# A minibinder for a Montipora gigaxonin-like protein

The starting design was a 63-residue, three-helix minibinder set against a gigaxonin-like protein from Montipora, possibly just one domain of it. Every structure and binding outcome here was computed, not measured.

Target sequence: MEKEVKMKPKDVGSGEVTFFLEGKEVTANREKLSAASDFFSVLLNSNTKESKEGTIRSEFMNESIMKDVLEFANSGNVQVTKENALDLIEAADYLLMPGLKTIAGKFVEKEMLSLANCIACYYFAKRYNCDSLESVVRKFIILNFKAVTKTQDFLGLESQQAEEWIRSARVFDQTTKAASQTQPRNISMRTSM

Starting design: QKMTKEEKKSRQKIFKFFAKTLRKRYKKLGISKKKINEYIKEFYKAVKNGDSVPKVYLKLIRI

Predicted structure:
């Protein structure tokens, strides 16, 4: 039996999907979108209205952010800025797009992290399952803990959260202090005599 | 309204996947088991009634 491939229409389950974004239509490749996002993979590969119609009405997400999401799915690239990085992480978490989340998380780490924002950044990364960013920011907070305790974000923490940070920093200081205080002593050479 | 066998399978697949995703997020956020069950019932009801899955899911995941 020969393969019937005489037609290659975009709309037969492996073609394109159309998004309606603020009155405009934007198309995306269904296979690339599904590969980049478990959310779209399930939505577009089930017998849903969206899968059958090949359309998604996306009034629930910022148009600019959705266009960035679609660009990432299509090309593996996206322009991350200080203005969109956090929204991209949030969108990537909601749409289950680990590649996009990683790219945006690295931008936050490199271009946005500061003493003033590190506490908020930590809980943001934790909230949106941005594990690499969470780990890096945790380390940054502990390494700079004295300065961090003076920030508005730290002073605004609930007691239990603050106590956990203080405990973590104390353990780190004890480990670092022990290492730096284990300098070789000039042991009396009486035993060597 | 009468549903086909394929439509029932699709609804069950969608519910199972997105409910699991919502529960995982709610547990991480420390939301009570009682409240989690209420949100999941809201999602199921919307899907059963034919509401837009993306719209309902994104409303609920933002809690």
């Amino acid at each position: 039996m020969e393969k019937e491939v005489k037609m290659k229409p975009k709309d037969v389950g492996s073609g394109e999907v159309t998004f309606f974004l603020e009155g405009k239509e934007v198309t995306a490749n269904r296979e690339k979108l599904s590969a980049a996002s478990d959310f779209f993979s399930v939505l577009l590969n089930s017998n849903t209205k969206e899968s059958k119609e090949g359309t998604i009405r996306s009034e629930f997400m910022n148009e600019s952010i959705m266009k960035d999401v679609l660009e990432f799915a299509n090309s593996g690239n996206v322009q991350v800025t200080k203005e969109n990085a956090l929204d991209l992480i949030e969108a990537a978490d909601y749409l289950l797009m680990p590649g996009l989340k990683t790219i945006a998380g690295k931008f936050v780490e490199k271009e946005m992290l500061s003493l003033a924002n590190c506490i908020a950044c930590y809980y943001f990364a934790k909230r949106y399952n941005c594990d690499s960013l969470e780990s890096v920011v945790r380390k940054f907070i502990i390494l700079n803990f004295k300065a961090v305790t003076k920030t508005q974000d730290f002073l605004g923490l609930e007691s239990q959260q603050a106590e956990e940070w203080i405990r973590s920093a104390r353990v780190f200081d004890q480990t670092t202090k022990a290492a730096s205080q284990t300098q070789p002593r000039n042991i009396s050479m009486r035993t060597s005599m | 309204q009468k549903m086909t066998k394929e439509e029932k399978k699709s609804r069950q697949k969608i519910f199972k996947f997105f409910a699991k995703t919502l529960r995982k997020r709610y547990k991480k956020l420390g939301i009570s088991k009682k409240k989690i069950n209420e949100y999941i019932k809201e999602f199921y009801k919307a899907v059963k009634n034919g509401d837009s899955v993306p719209k309902v899911y994104l409303k609920l995941i933002r809690i």

The binder lay on the target with helices 1 and 3. In helix 1, Phe17 and Phe18 covered a hydrophobic patch formed by target Phe39, Val42 and Leu96, while Ser10 hydrogen-bonded to target Asn47 and Arg25 paired with target Asp93. Helix 3 ran across target Phe39, Phe60 and Tyr94. Each step was made on, and compared with, the best design so far, called the reference.

## Step 1: I61A

Binder Ile61, in helix 3, rested against target Tyr94. With alanine there, predicted binding was stronger, and this design became the reference. Ala61 still touched Tyr94, while binder Ile14 reached target Val42 and binder Leu58 reached target Phe39. The smaller side chain may have let the helices settle differently against the hydrophobic patch.

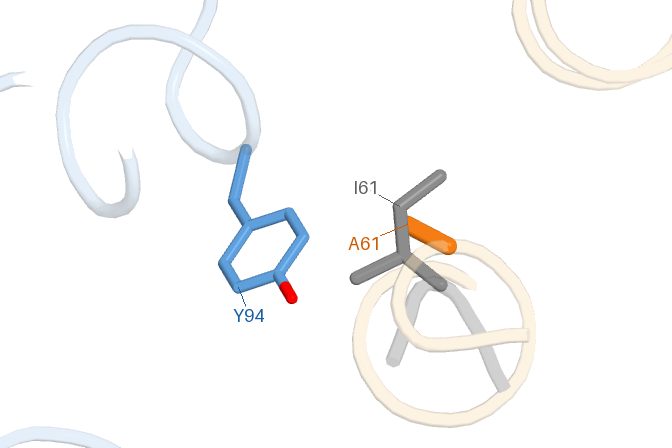
I61A beside target Tyr94, with the old side chain gray, the new one orange and target residues blue. Each close-up shows one of several predicted models, with close polar atoms joined by dashes; the text follows the consensus of the predictions, so the two can differ.

## Step 2: K48L

Binder Lys48, in helix 2, had no lasting contact with the target. Leucine left predicted affinity about the same, and the reference stayed. The new residue made no steady contact either, which probably explains why losing the charge mattered so little.

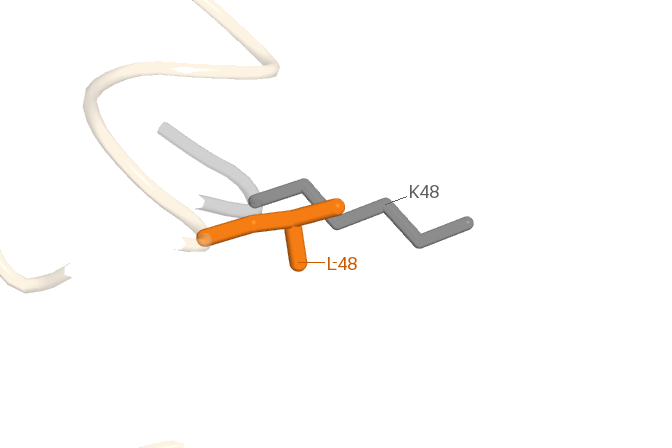
K48L, with no target residue near enough to draw.

## Step 3: R62T

Binder Arg62, late in helix 3, hydrogen-bonded to the backbone of target Phe60, touched Tyr94 and bonded through its own backbone to Arg127. Threonine was predicted to impair binding and was dropped. Only the Tyr94 contact survived, suggesting that arginine's long reach was needed to get to the Phe60 backbone.

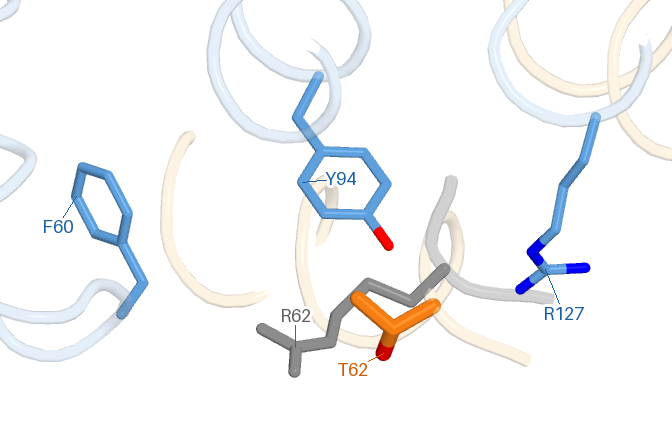
R62T with target Phe60, Tyr94 and Arg127.

## Step 4: V53K

In the reference, binder Val53 in helix 3 held no steady target contact. Predicted binding was much weaker with lysine, so valine stayed. Lys53 found no partner, and binder Ser10 lost its hold on target Asn47. The local contacts do not explain so large a loss, though valine may help position the helices.

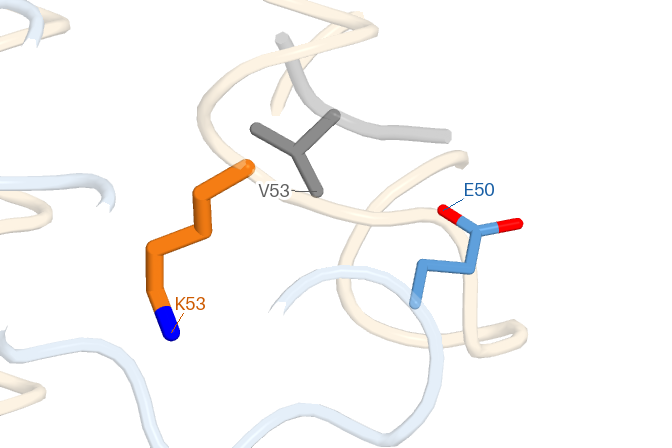
V53K near target Glu50.

## Step 5: L58K

Binder Leu58, midway along helix 3, nestled among target Phe39, Phe60 and Tyr94. Lysine gave a far lower predicted affinity and was discarded. It touched only Tyr94, and binder residues 57, 61 and 62 lost interactions with that tyrosine. A charged group was probably a poor fit for this aromatic pocket.

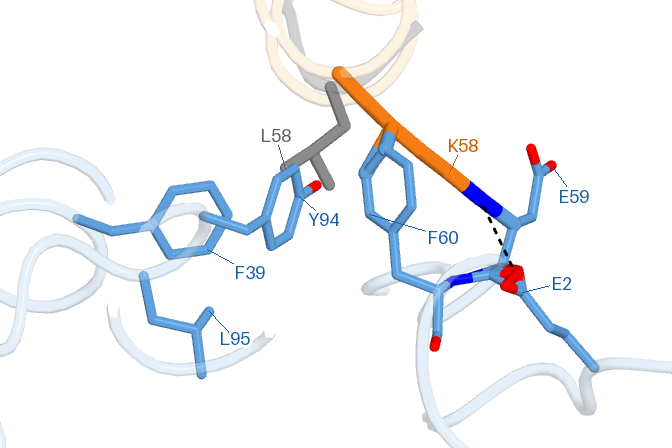
L58K among target residues including Phe39, Phe60 and Tyr94.

## Step 6: S10K

Binder Ser10, in helix 1, lay against target Asn47 and hydrogen-bonded to its backbone. The change to lysine was predicted to impair binding severely and was not kept. Lys10 still touched Asn47 but lacked the bond, so a long side chain appeared ill-suited to this close approach to the target loop.

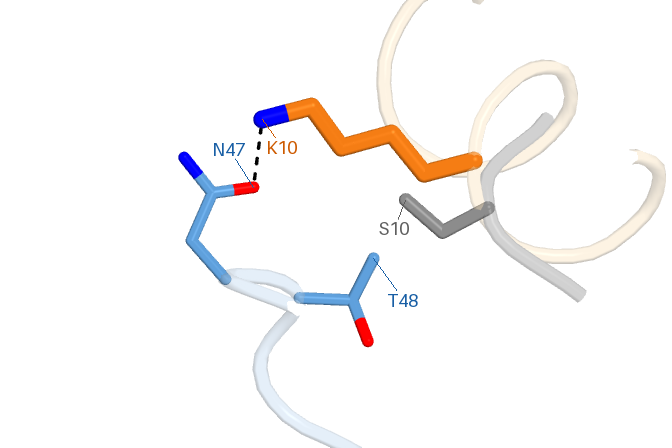
S10K with target Asn47 and Thr48.

## Step 7: K55N

Binder Lys55, in helix 3, formed a salt bridge with target Glu59. Predicted affinity was higher with asparagine, making this the new reference. Asn55 hydrogen-bonded to target Ser58 and lay against Ser58 and Phe60. Elsewhere, binder Glu6 bonded to target Asn47 and binder Leu58 reached target Met61. A short amide fitted against the target's strand apparently offered more than the flexible charge pair.

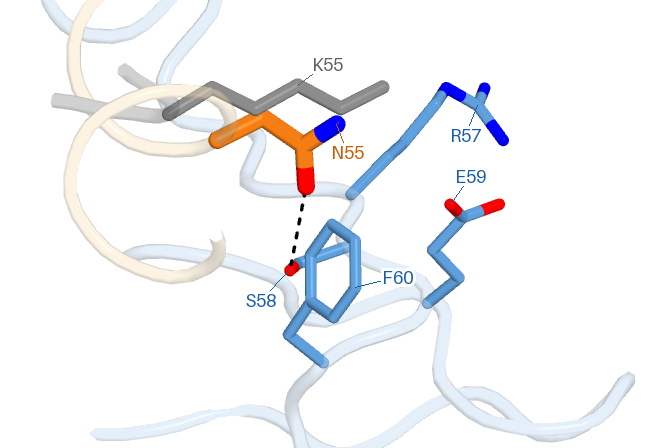
K55N with target Arg57, Ser58, Glu59 and Phe60.

## Step 8: S10D

Binder Ser10, still bonded to the backbone of target Asn47, was changed to aspartate. Predicted binding was weaker, and serine stayed. Asp10 kept the bond and also touched target Ser46, but binder Glu6 lost Asn47 and binder Ile14 lost target Val42. Together with the lysine result, this suggested a preference for a small, uncharged residue.

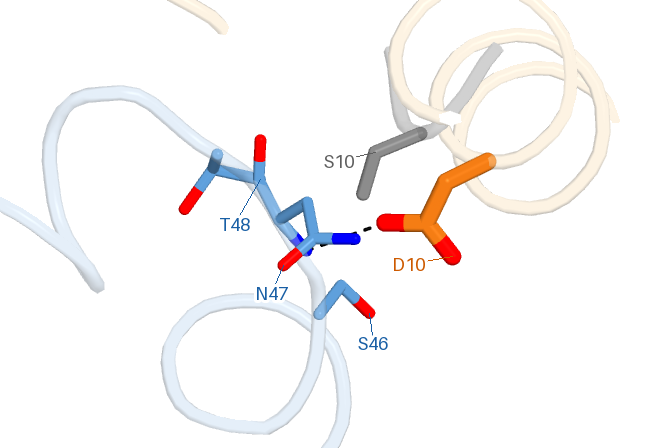
S10D with target Ser46, Asn47 and Thr48.

## Step 9: S52A

Binder Ser52, in the loop before helix 3, hydrogen-bonded to target Glu50. Alanine lowered predicted affinity and was set aside. It only grazed Glu50, so the loss probably reflected the missing hydroxyl, a good donor to a carboxylate.

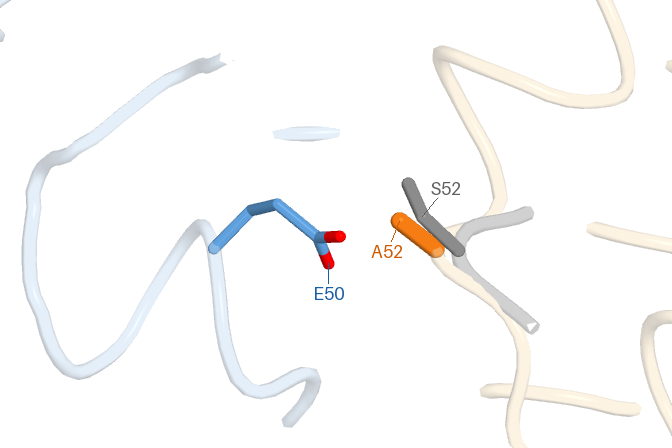
S52A beside target Glu50.

## Step 10: F17L+F18K+P54K

In helix 1, binder Phe17 touched target Val42 and Leu96, and binder Phe18 touched Phe39 and Val42. Binder Pro54, early in helix 3, met target Phe39, Leu43 and Glu50. With all three changed, predicted binding was far weaker, and the reference stood. The binder shifted: Leu17 stayed on the hydrophobic patch, but both lysines left it for target Tyr94. The patch likely disfavored charge, although no single change could be blamed.

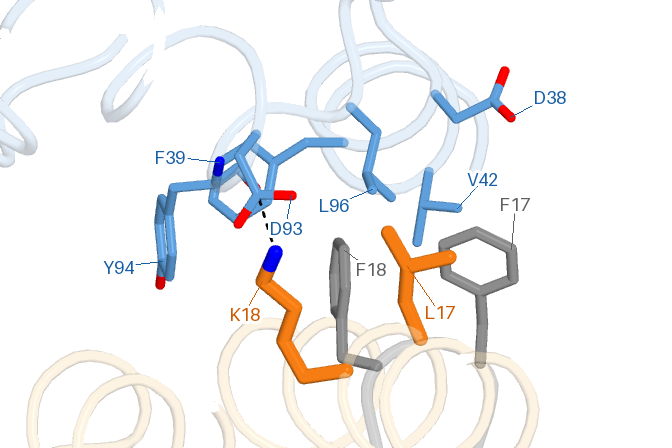
F17L and F18K with target residues including Phe39, Val42, Tyr94 and Leu96.

## Step 11: E7Q+P54Q+I63L

Binder Glu7, in helix 1, bonded to the backbone of target Lys49, while Pro54 met target Phe39, Leu43 and Glu50. The backbone of the binder's terminal Ile63 bonded to target Arg127. The combination was predicted to impair binding greatly and was dropped. Gln54 kept proline's partners and added a bond to the backbone of target Arg57, but Gln7 and Leu63 lost their bonds. Loosening at both ends may have outweighed that gain.

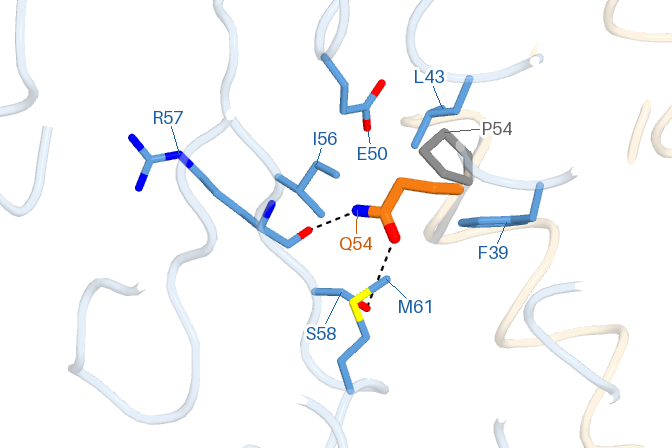
P54Q with target residues including Phe39, Leu43, Glu50 and Arg57.

## Step 12: E7Y+S10Y+Y57W

Binder Glu7 and Ser10 bonded to the target backbone at Lys49 and Asn47. Binder Tyr57, in helix 3, touched target Phe39 and bonded to the Tyr94 backbone. Predicted affinity was much lower after these changes, and none was kept. Trp57 preserved the old interactions, whereas Tyr7 had no steady partner and Tyr10 merely brushed Asn47. Bulk beside the target loop was a plausible cause, though it was not isolated.

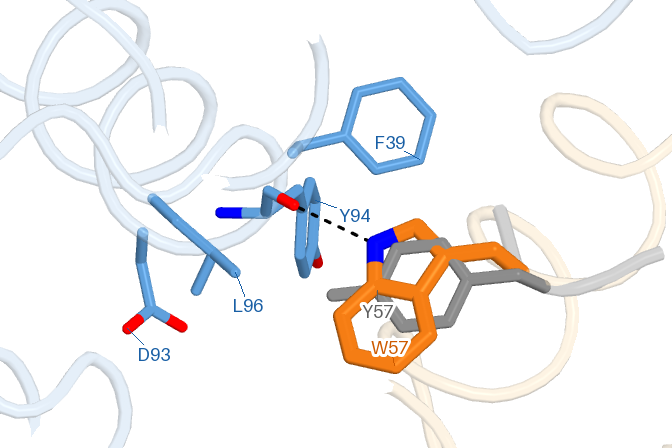
Y57W with target Phe39, Asp93, Tyr94 and Leu96.

## Step 13: R11N

Binder Arg11, in helix 1, only skimmed target Thr48. Asparagine made predicted binding weaker, so arginine stayed. Asn11 had no steady contact, and binder Glu6 and Ile14 lost target Asn47 and Val42, respectively. Arginine's slight contact hardly explains this, but asparagine's poorer helix-forming tendency may have contributed.

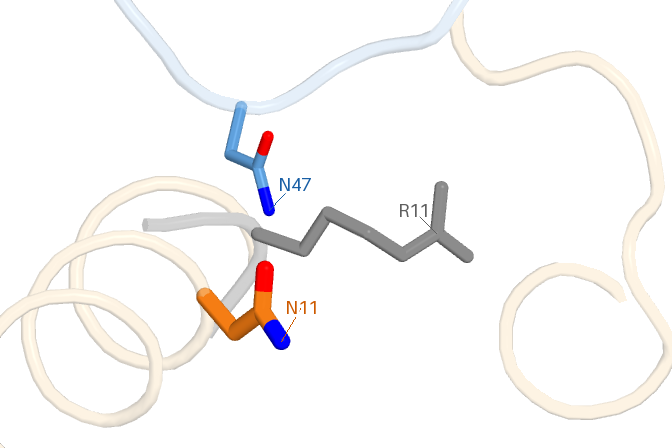
R11N near target Asn47, with the old binder laid onto the new pose.

## Step 14: V53H

Binder Val53 now lay in glancing contact with target Glu50. Histidine was predicted to impair binding sharply and was discarded. It made only faint contact with target Leu43, Thr48 and Glu50, while binder Ile14 lost target Val42 and Thr48. As with lysine, a larger, more polar residue may have disturbed the seating of helix 1.

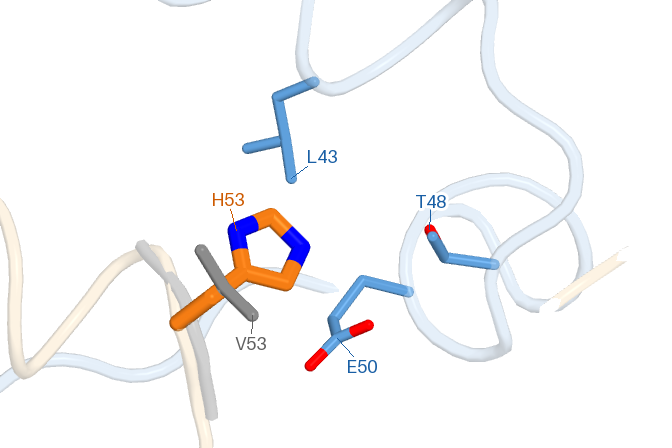
V53H with target Leu43, Thr48 and Glu50.

## Step 15: E6S+F18E+K59V

In helix 1, binder Glu6 bonded to target Asn47, and Phe18 covered target Phe39 and Val42. Binder Lys59, in helix 3, leaned on target Phe60. Predicted binding was far weaker, and the reference was retained. The variant could not be placed reliably, so its contacts were unknown. A carboxylate facing the hydrophobic patch was a likely but unconfirmed cause.

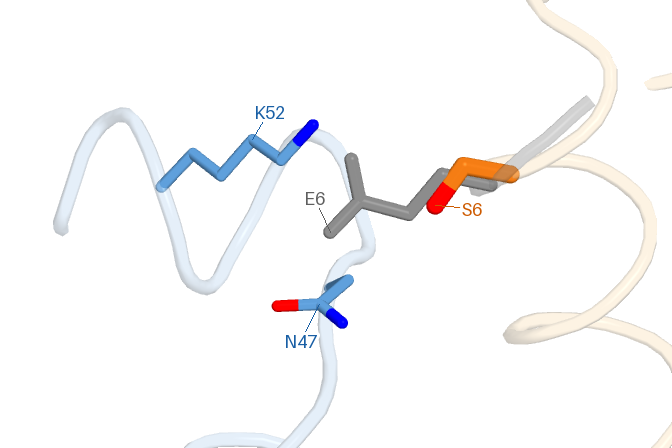
E6S near target Asn47 and Lys52, with the variant laid onto the earlier design's pose.

## Step 16: K59F

Binder Lys59, lying against target Phe60, was changed to phenylalanine. Predicted affinity was lower, and lysine stayed. The ring still met Phe60, but binder Arg62 lost its bond to that residue's backbone and binder Leu58 lost target Phe39. The rigid ring may have displaced helix 3 where the flexible lysine could adapt.

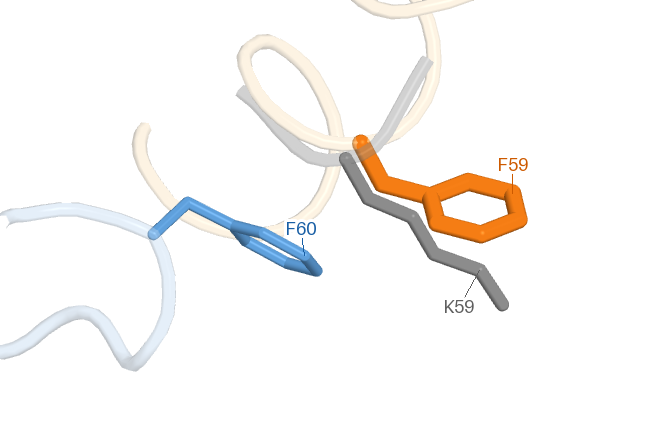
K59F beside target Phe60.

## Step 17: L29I+D51E+P54G

Binder Leu29, late in helix 1, touched target Arg127, and the loop residue Asp51 had no steady partner. Binder Pro54 met target Phe39, Leu43 and Glu50. Together the changes were predicted to improve binding, and all were carried forward. Ile29 kept Arg127, Glu51 remained free, and Gly54 only brushed Phe39 and Leu43. Binder Arg25 gained a bond to the backbone of target Asp93. Removing the proline ring may have eased the fit, but no change could be credited alone.

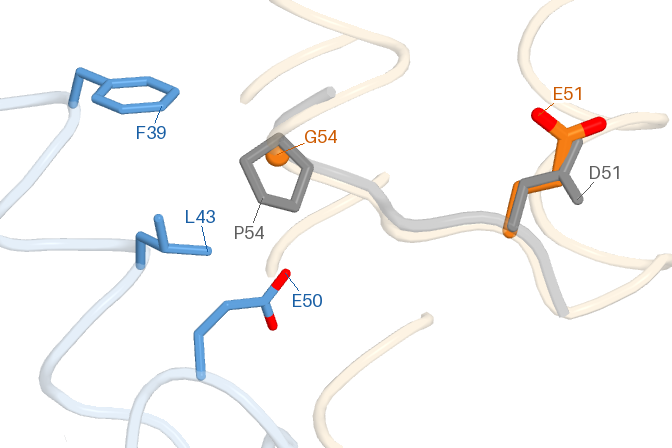
P54G and D51E with target Phe39, Leu43 and Glu50.

## The final design

The best design overall carried L29I+D51E+P54G+K55N+I61A. Its predicted binding was far stronger than that of the start, and its interface was modelled with confidence.

Final sequence: QKMTKEEKKSRQKIFKFFAKTLRKRYKKIGISKKKINEYIKEFYKAVKNGESVGNVYLKLARI

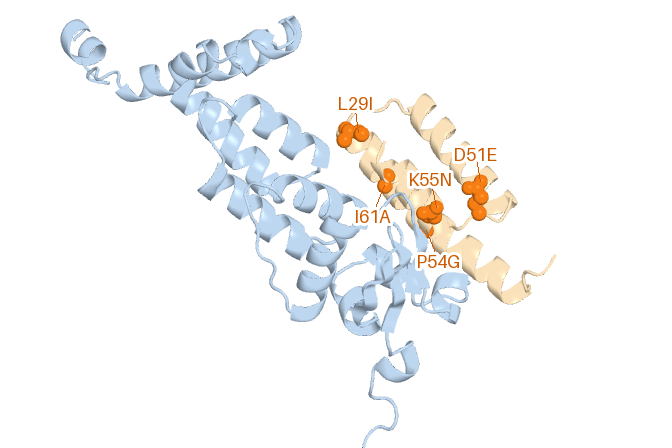
The final complex, with the target pale blue, the binder pale orange and side chains that differ from the start as orange spheres.

## What the target wants from a binder

The predictions favored a hydrophobic center, with binder Ile14, Phe17, Phe18, Tyr57 and Leu58 covering target Phe39, Val42, Phe60, Tyr94 and Leu96. Among these, only Leu58 was tested alone. Nearby, they preferred a small alanine at binder position 61 and accepted glycine at 54 as part of a combination.

Around the rim, they favored polar side chains of matching reach: binder Ser10 for target Asn47, Ser52 for Glu50, Asn55 for Ser58 and Arg62 for the Phe60 backbone. Binder Arg25 and Lys28 formed salt bridges with target Asp93 and Asp131 in the final model, though neither was varied.

The predictions argued against charge in the hydrophobic center, charge or bulk at binder position 10, larger polar residues at 53 and phenylalanine at 59. They also favored keeping binder Val53 and Arg11, whose sparse contacts understated their predicted importance.